# Reshaping a nanobody interface on a DUF4160 protein

The target is a DUF4160 domain-containing protein from Alphaproteobacteria: MPTVLTIRNIRVAIYTNDHPPPHVHALKGNQAEARFKLNCPEGPVELWDHEGFRLSELNEISAAITDHLGDICRKWREIHG

The starting binder is a 124-residue nanobody: QVQLQESGGGLVQAGGSLRLSCTVSGRAGNFIVSGWFRQAAGKGREFVAAMNWYKGTTYHTDSVKGRFTISKDSAKNTMYLQMNSLKPEDTAVYYCAHSLFAEISTDESRYLNWGQGTQVTVSS

The two are predicted to dock like this:
Amino acid sequence: MPTVLTIRNIRVAIYTNDHPPPHVHALKGNQAEARFKLNCPEGPVELWDHEGFRLSELNEISAAITDHLGDICRKWREIHG
Amino acid sequence: QVQLQESGGGLVQAGGSLRLSCTVSGRAGNFIVSGWFRQAAGKGREFVAAMNWYKGTTYHTDSVKGRFTISKDSAKNTMYLQMNSLKPEDTAVYYCAHSLFAEISTDESRYLNWGQGTQVTVSS
């Protein structure tokens, strides 16, 4: 599962064995996981669900995905499209 | 970091009007839905109104429909609650809140960041 972003100890990845609509997983080890829907190509990036993340972490992850949305959407198409 | 700041509260006579403002600082693109909740003394916090910043859709609880209007100024990262025909029952601390979820919800647990609150007092 390709990593598209790293934020300290949080990894954002596209799962290769996954399904539409375009989305990414954010992981903090085994302690937390969240799914973000990309709404390619223009967003908005929206939180689908999460467990274990703090509010400040979710805001930071969402902002980082938004900043790189074009590249992440292209990578999704390369893997799943 | 996203921070919310309410303003515009105060004391007003029944039948009067107030406009509340909620200014968002930090990354405005981190949230999709923003809303207003209120808490009267000795009561739980209850939903008032919310909007989706991208779709422009709004939802108002039944007790404020026709009297309160939620709106925005995206250039200023500011959400407003225009409150008309105020009643003593509208007396409460009003909080703005935001959500990363796209669906408007009346459940406060879906709102991830909250302002400090502004007091609205409606005298008879």

The site on the target comprises a loop (Pro44, Val45), a strand (Glu46, Leu47, Trp48, His50) and a helical face (Leu55, Leu58, Asn59, Ser62, Ala63, Thr66). Numbering runs sequentially along each chain, with no antibody scheme, and mutations are always in the binder. Every structure and effect described here comes from computational prediction, not measurement. Each variant is built on the running best, initially the starting nanobody, and compared with it.

## The CDRs across the site

The first variant combines Arg27Trp, Asn30Tyr and Ile32Tyr in CDR1. Arg27 touches target Ala63 and forms a salt bridge with Asp67, Asn30 hydrogen-bonds to the Ala63 backbone, and Ile32 rests on target Pro44 and Glu46. The variant is predicted to bind worse. It has no reliable pose, though three aromatics may simply be too bulky here.

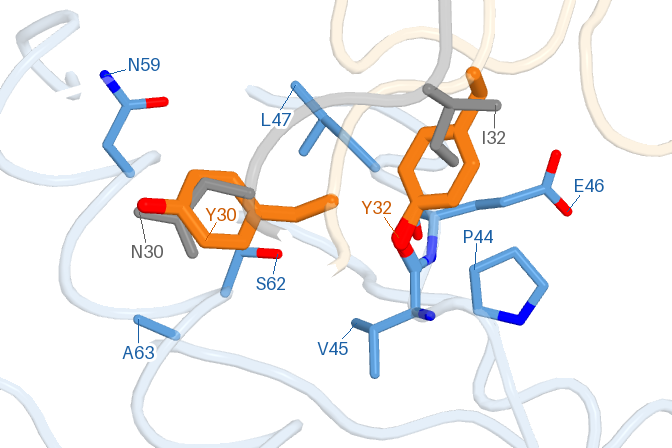
Ile32Tyr and Asn30Tyr near target Pro44, Glu46 and Ala63, with old side chains gray, new ones orange and target residues blue. Here and below, any dashes link polar atoms that lie close in one sampled model; the discussion ignores those that don't recur across predictions.

Asn30Asp, Tyr54Leu and Leu112Phe alter one residue in each CDR, whose target partners are Ala63, Pro44 and Leu55, respectively. The predicted effect is strongly negative. The binder's placement becomes uncertain, and no single mutation can be blamed.

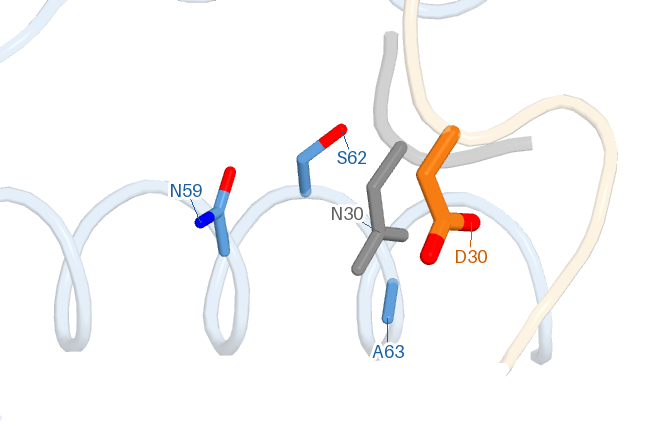
Asn30Asp, overlaid on the earlier pose, near target Asn59, Ser62 and Ala63.

Tyr54Lys, Phe101Leu and Leu112Phe change the side chains lying against target Pro44, Leu47 and Leu55. Together they are predicted to be deleterious. No dependable pose emerges, but losing two aromatic contacts is a plausible cost.

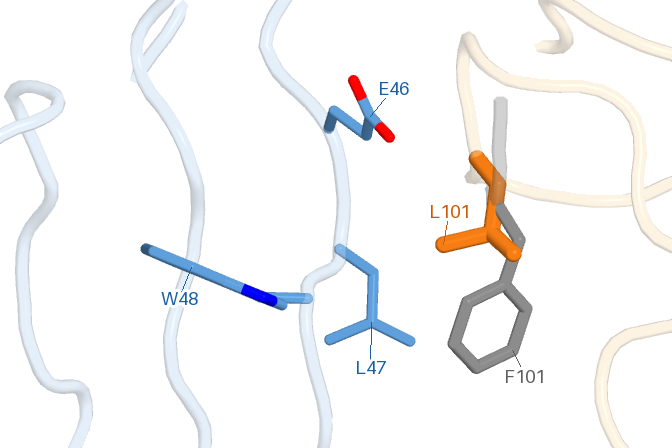
Phe101Leu beside target Glu46, Leu47 and Trp48.

Ile32Val shortens the side chain on target Pro44 and Glu46, while His98Asn replaces a CDR3 residue that grazes target Asn59. This variant is predicted to bind better and becomes the running best. Val32 keeps both contacts, and Asn98 has no persistent partner. Smaller side chains may let the loops settle more comfortably, although either mutation could be responsible.

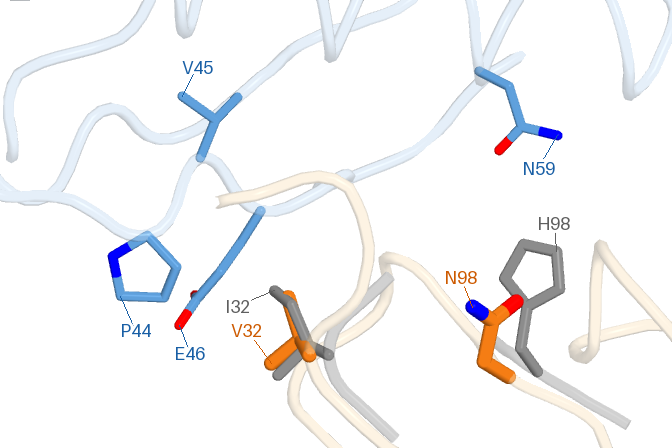
Ile32Val and His98Asn with target Pro44, Glu46 and Asn59.

## Around the target's loop and strand

Gly29His adds a side chain where CDR1 skims target Ser62 and Thr66, and Tyr54Val removes the CDR2 ring from target Pro44. The pair is predicted to bind far worse, with no trustworthy pose. Aromatic rings often stack well on proline, an interaction valine cannot reproduce, but His29 may also contribute.

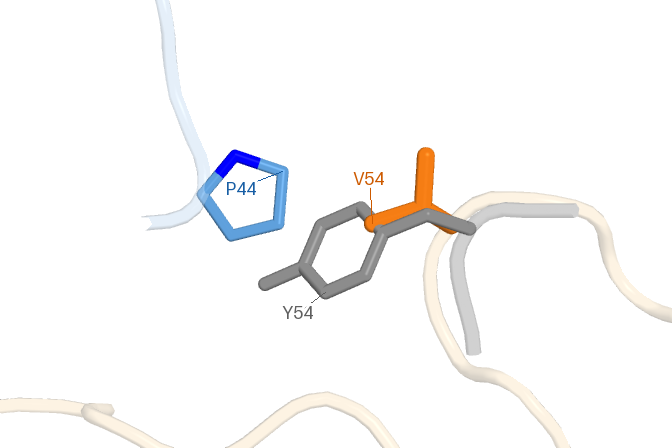
Tyr54Val beside target Pro44.

Phe101Val alone changes a CDR3 residue that lies against target Leu47 and Trp48 in the running best. The predicted effect is strongly negative. The new contacts are uncertain, but a short, branched valine probably cannot cover the hydrophobic surface that the phenyl ring reaches.

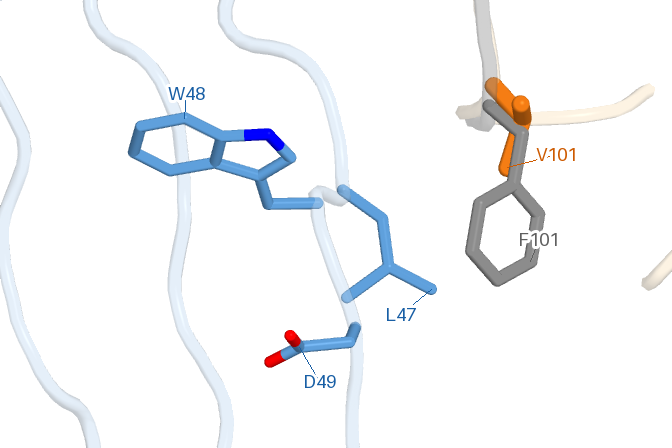
Phe101Val near target Leu47, Trp48 and Asp49.

Ala102Gly removes a methyl group that sits against target Glu46. It is predicted to be beneficial and joins the running best. Gly102 only brushes Glu46, so added contact does not explain the gain. Glycine's small size or backbone freedom may help CDR3 fit along the strand.

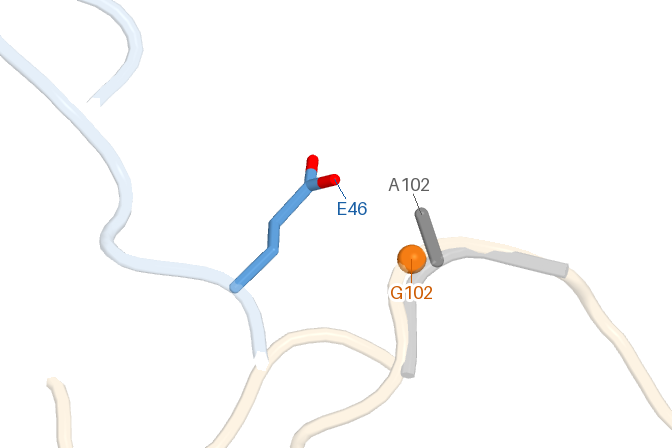
Ala102Gly beside target Glu46.

Tyr54Pro and Phe101Ile replace the rings on target Pro44 and Leu47. Predicted binding is much worse, and the complex has no convincing arrangement. Isoleucine may share valine's shortcomings at position 101, while proline could distort CDR2.

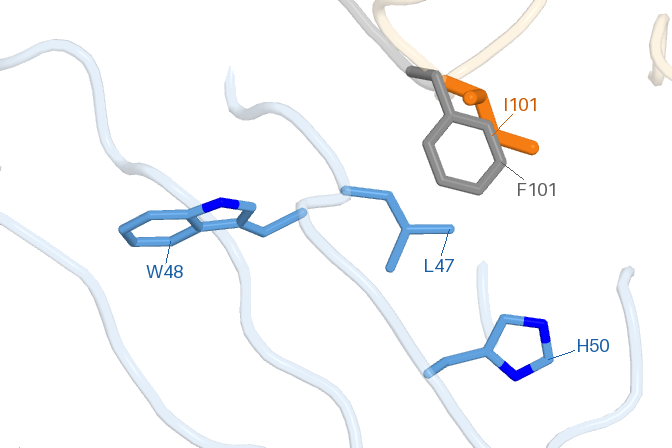
Phe101Ile near target Leu47, Trp48 and His50.

## The CDR1 edge

Gly29Phe puts a large ring at a position in light contact with target Thr66. The mutation is predicted to be roughly neutral and is not kept. Phe29 finds no lasting partner, suggesting that there is room here but little for a ring to grip.

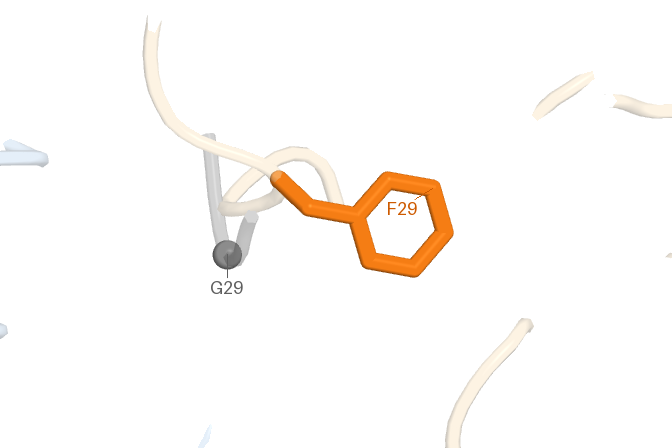
Gly29Phe, with no target residue close enough to draw.

Gly29Ala changes the same glycine near target Thr66, alongside Val33Ile and Ser34Ala at positions without stable target contacts. The predicted effect is positive, and all three enter the running best. None of the new residues consistently touches the target, so contacts offer no explanation. The trio may instead support the shape of CDR1.

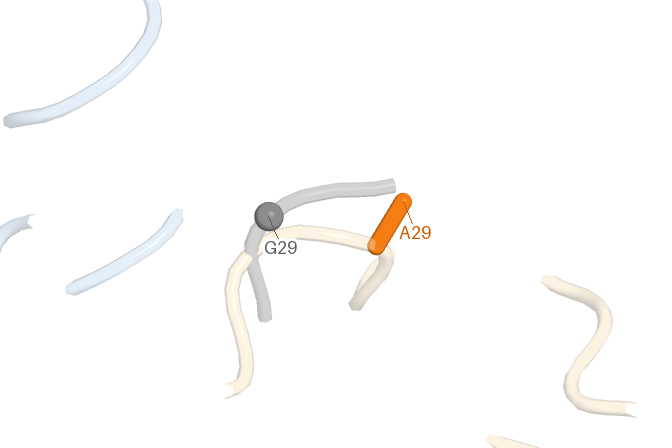
Gly29Ala, with no target residue near enough to show.

## Where the helix meets the strand

Asn30Gln lengthens a residue that now touches target Ala63 and hydrogen-bonds to both the backbone and side chain of Ser62. It comes with Leu100Tyr, at a leucine that nestles among target Leu47, Leu58 and Ser62 and shares a backbone hydrogen bond with Leu47. The variant is predicted to bind far worse. Gln30 loses the Ser62 bonds and shifts to target Thr66. Tyr100 keeps the backbone bond and Ser62 contact and gains a hydrogen bond to target Asn59, but stops packing against both leucines. The new polar contact apparently cannot offset these losses.

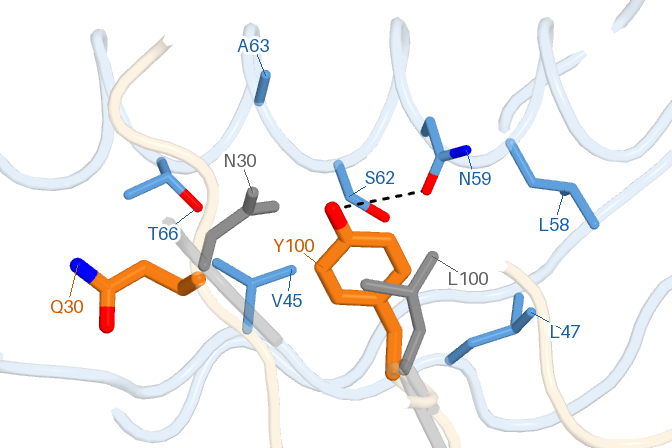
Leu100Tyr and Asn30Gln with target Leu47, Leu58, Asn59, Ser62 and Thr66.

Leu100Phe changes that same leucine, paired with Arg27His at a residue that now only grazes target Ala63. The combination is predicted to be strongly deleterious. His27 makes no regular contact, while Phe100 retains the leucine's partners and adds target Asn59. The contacts alone do not account for the drop. A rigid ring may fit less well than leucine, though His27 cannot be excluded as a cause.

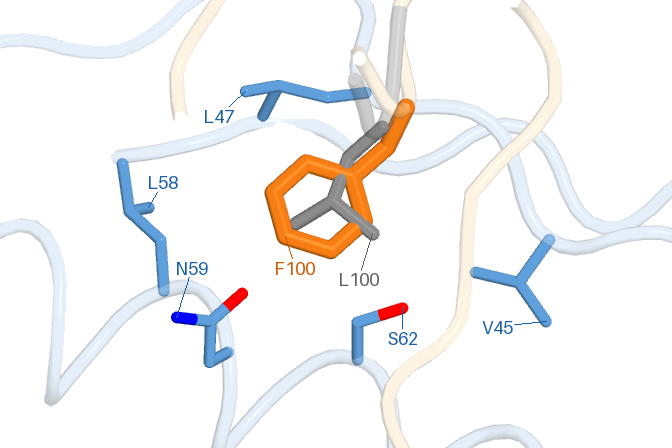
Leu100Phe among target Leu47, Leu58, Asn59 and Ser62.

Asn30Tyr replaces the amide bonded to target Ser62, and Gly102Arg adds a long, charged side chain where glycine skims target Glu46 and Leu47. The predicted effect is large and negative. With no reliable pose, there is no evidence of a salt bridge to Glu46, and crowding at either position is possible.

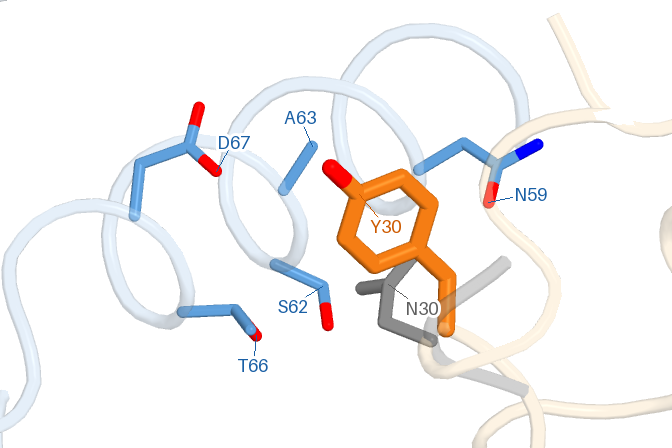
Asn30Tyr near target Ser62, Ala63 and Thr66.

Asn30Ile, Val32Ile and Phe101Leu alter contacts with the target's Ser62 and Ala63, Pro44 and Glu46, and Leu47, respectively. This variant is predicted to bind much worse and cannot be placed with confidence. Ile30 has no side-chain hydrogen-bonding groups and Leu101 has no ring, and either could matter, as could the return to isoleucine at position 32.

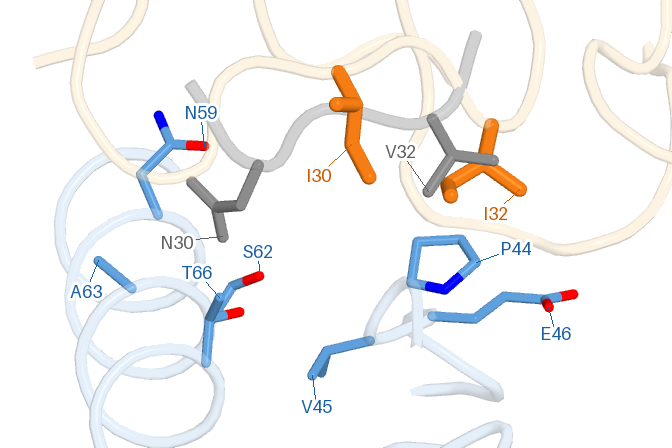
Val32Ile and Asn30Ile near target Pro44, Glu46, Ser62 and Ala63.

## From the target's loop to its helix

Val32Ala trims the side chain on target Pro44 and Glu46, Gly102Thr adds bulk beside target Glu46 and Leu47, and Glu103Lys reverses a charge that has no consistent target partner. Predicted binding falls sharply. The pose is unresolved, but a gap at position 32 or crowding at 102 would be plausible causes.

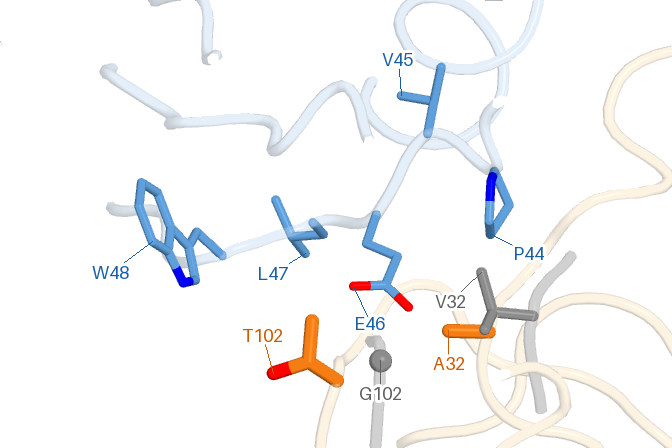
Val32Ala and Gly102Thr with target Pro44, Glu46 and Leu47.

Arg27Lys, Tyr54Phe and Phe101Leu change residues that respectively brush target Ala63, rest on Pro44 and cover Leu47. The set is predicted to be strongly deleterious. Lys27 has no stable contact, and Phe54 stays on Pro44. Leu101 scarcely reaches Leu47, and the binder's unchanged Leu100 also loses its packing there. This suggests that Phe101 helps seat its neighbor, although the variant does not isolate that effect.

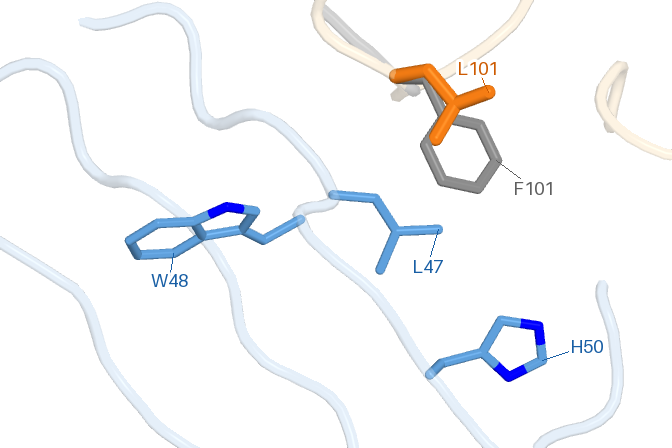
Phe101Leu near target Leu47, Trp48 and His50.

Asn30Leu swaps the amide that bonds to target Ser62 and touches Ala63 for a hydrophobic side chain of similar size. It is predicted to bind worse. Leu30 lies against target Ala63 and Thr66 but loses both Ser62 hydrogen bonds, suggesting that polar pairing matters more here than nonpolar contact.

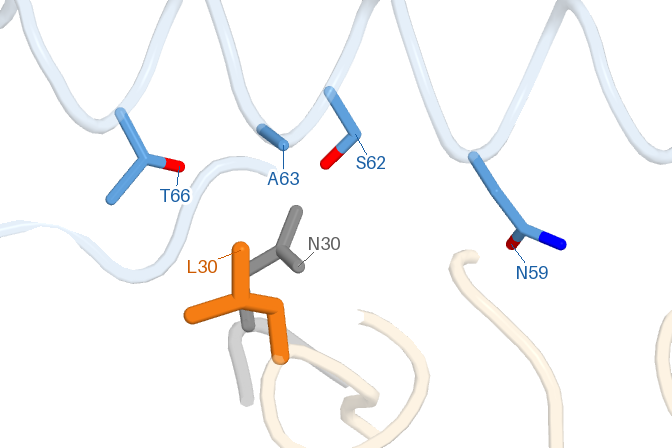
Asn30Leu beside target Ser62, Ala63 and Thr66.

## The whole interface

The best design overall carries Gly29Ala, Ile32Val, Val33Ile, Ser34Ala, His98Asn and Ala102Gly: QVQLQESGGGLVQAGGSLRLSCTVSGRAANFVIAGWFRQAAGKGREFVAAMNWYKGTTYHTDSVKGRFTISKDSAKNTMYLQMNSLKPEDTAVYYCANSLFGEISTDESRYLNWGQGTQVTVSS

It is predicted to bind far better than the starting nanobody, and its interface is modelled with moderate confidence.

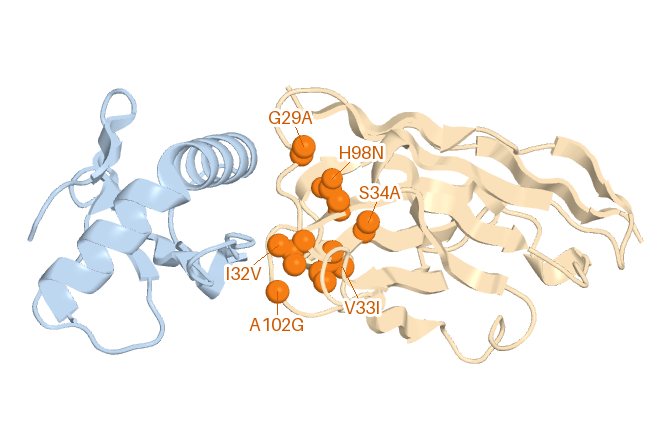
The final complex, with the target pale blue, the binder pale orange and side chains that differ from the start as orange spheres.

The predictions favor a hydrophobic CDR3 centered on target Leu47. Binder Leu100 pairs with that residue's backbone and fits between strand and helix, while Phe101 supplies an aromatic face. On the helix, the short amide of binder Asn30 hydrogen-bonds to target Ser62. Binder Val32 and Tyr54 cover target Pro44, though the preferences at positions 32, 54 and 100 rest on combined mutations. Binder Leu112 on target Leu55 and a hydrogen bond from binder Asn113 to target Asn59 complete the interface.

The predictions disfavor smaller aliphatic residues at position 101 and loss of asparagine at 30. Less certainly, they also disfavor rings at 100, bulk at 102 and replacement of Tyr54. What they favor is keeping the main contacts intact and making small changes around them, such as glycine at 102 and modest adjustments within CDR1.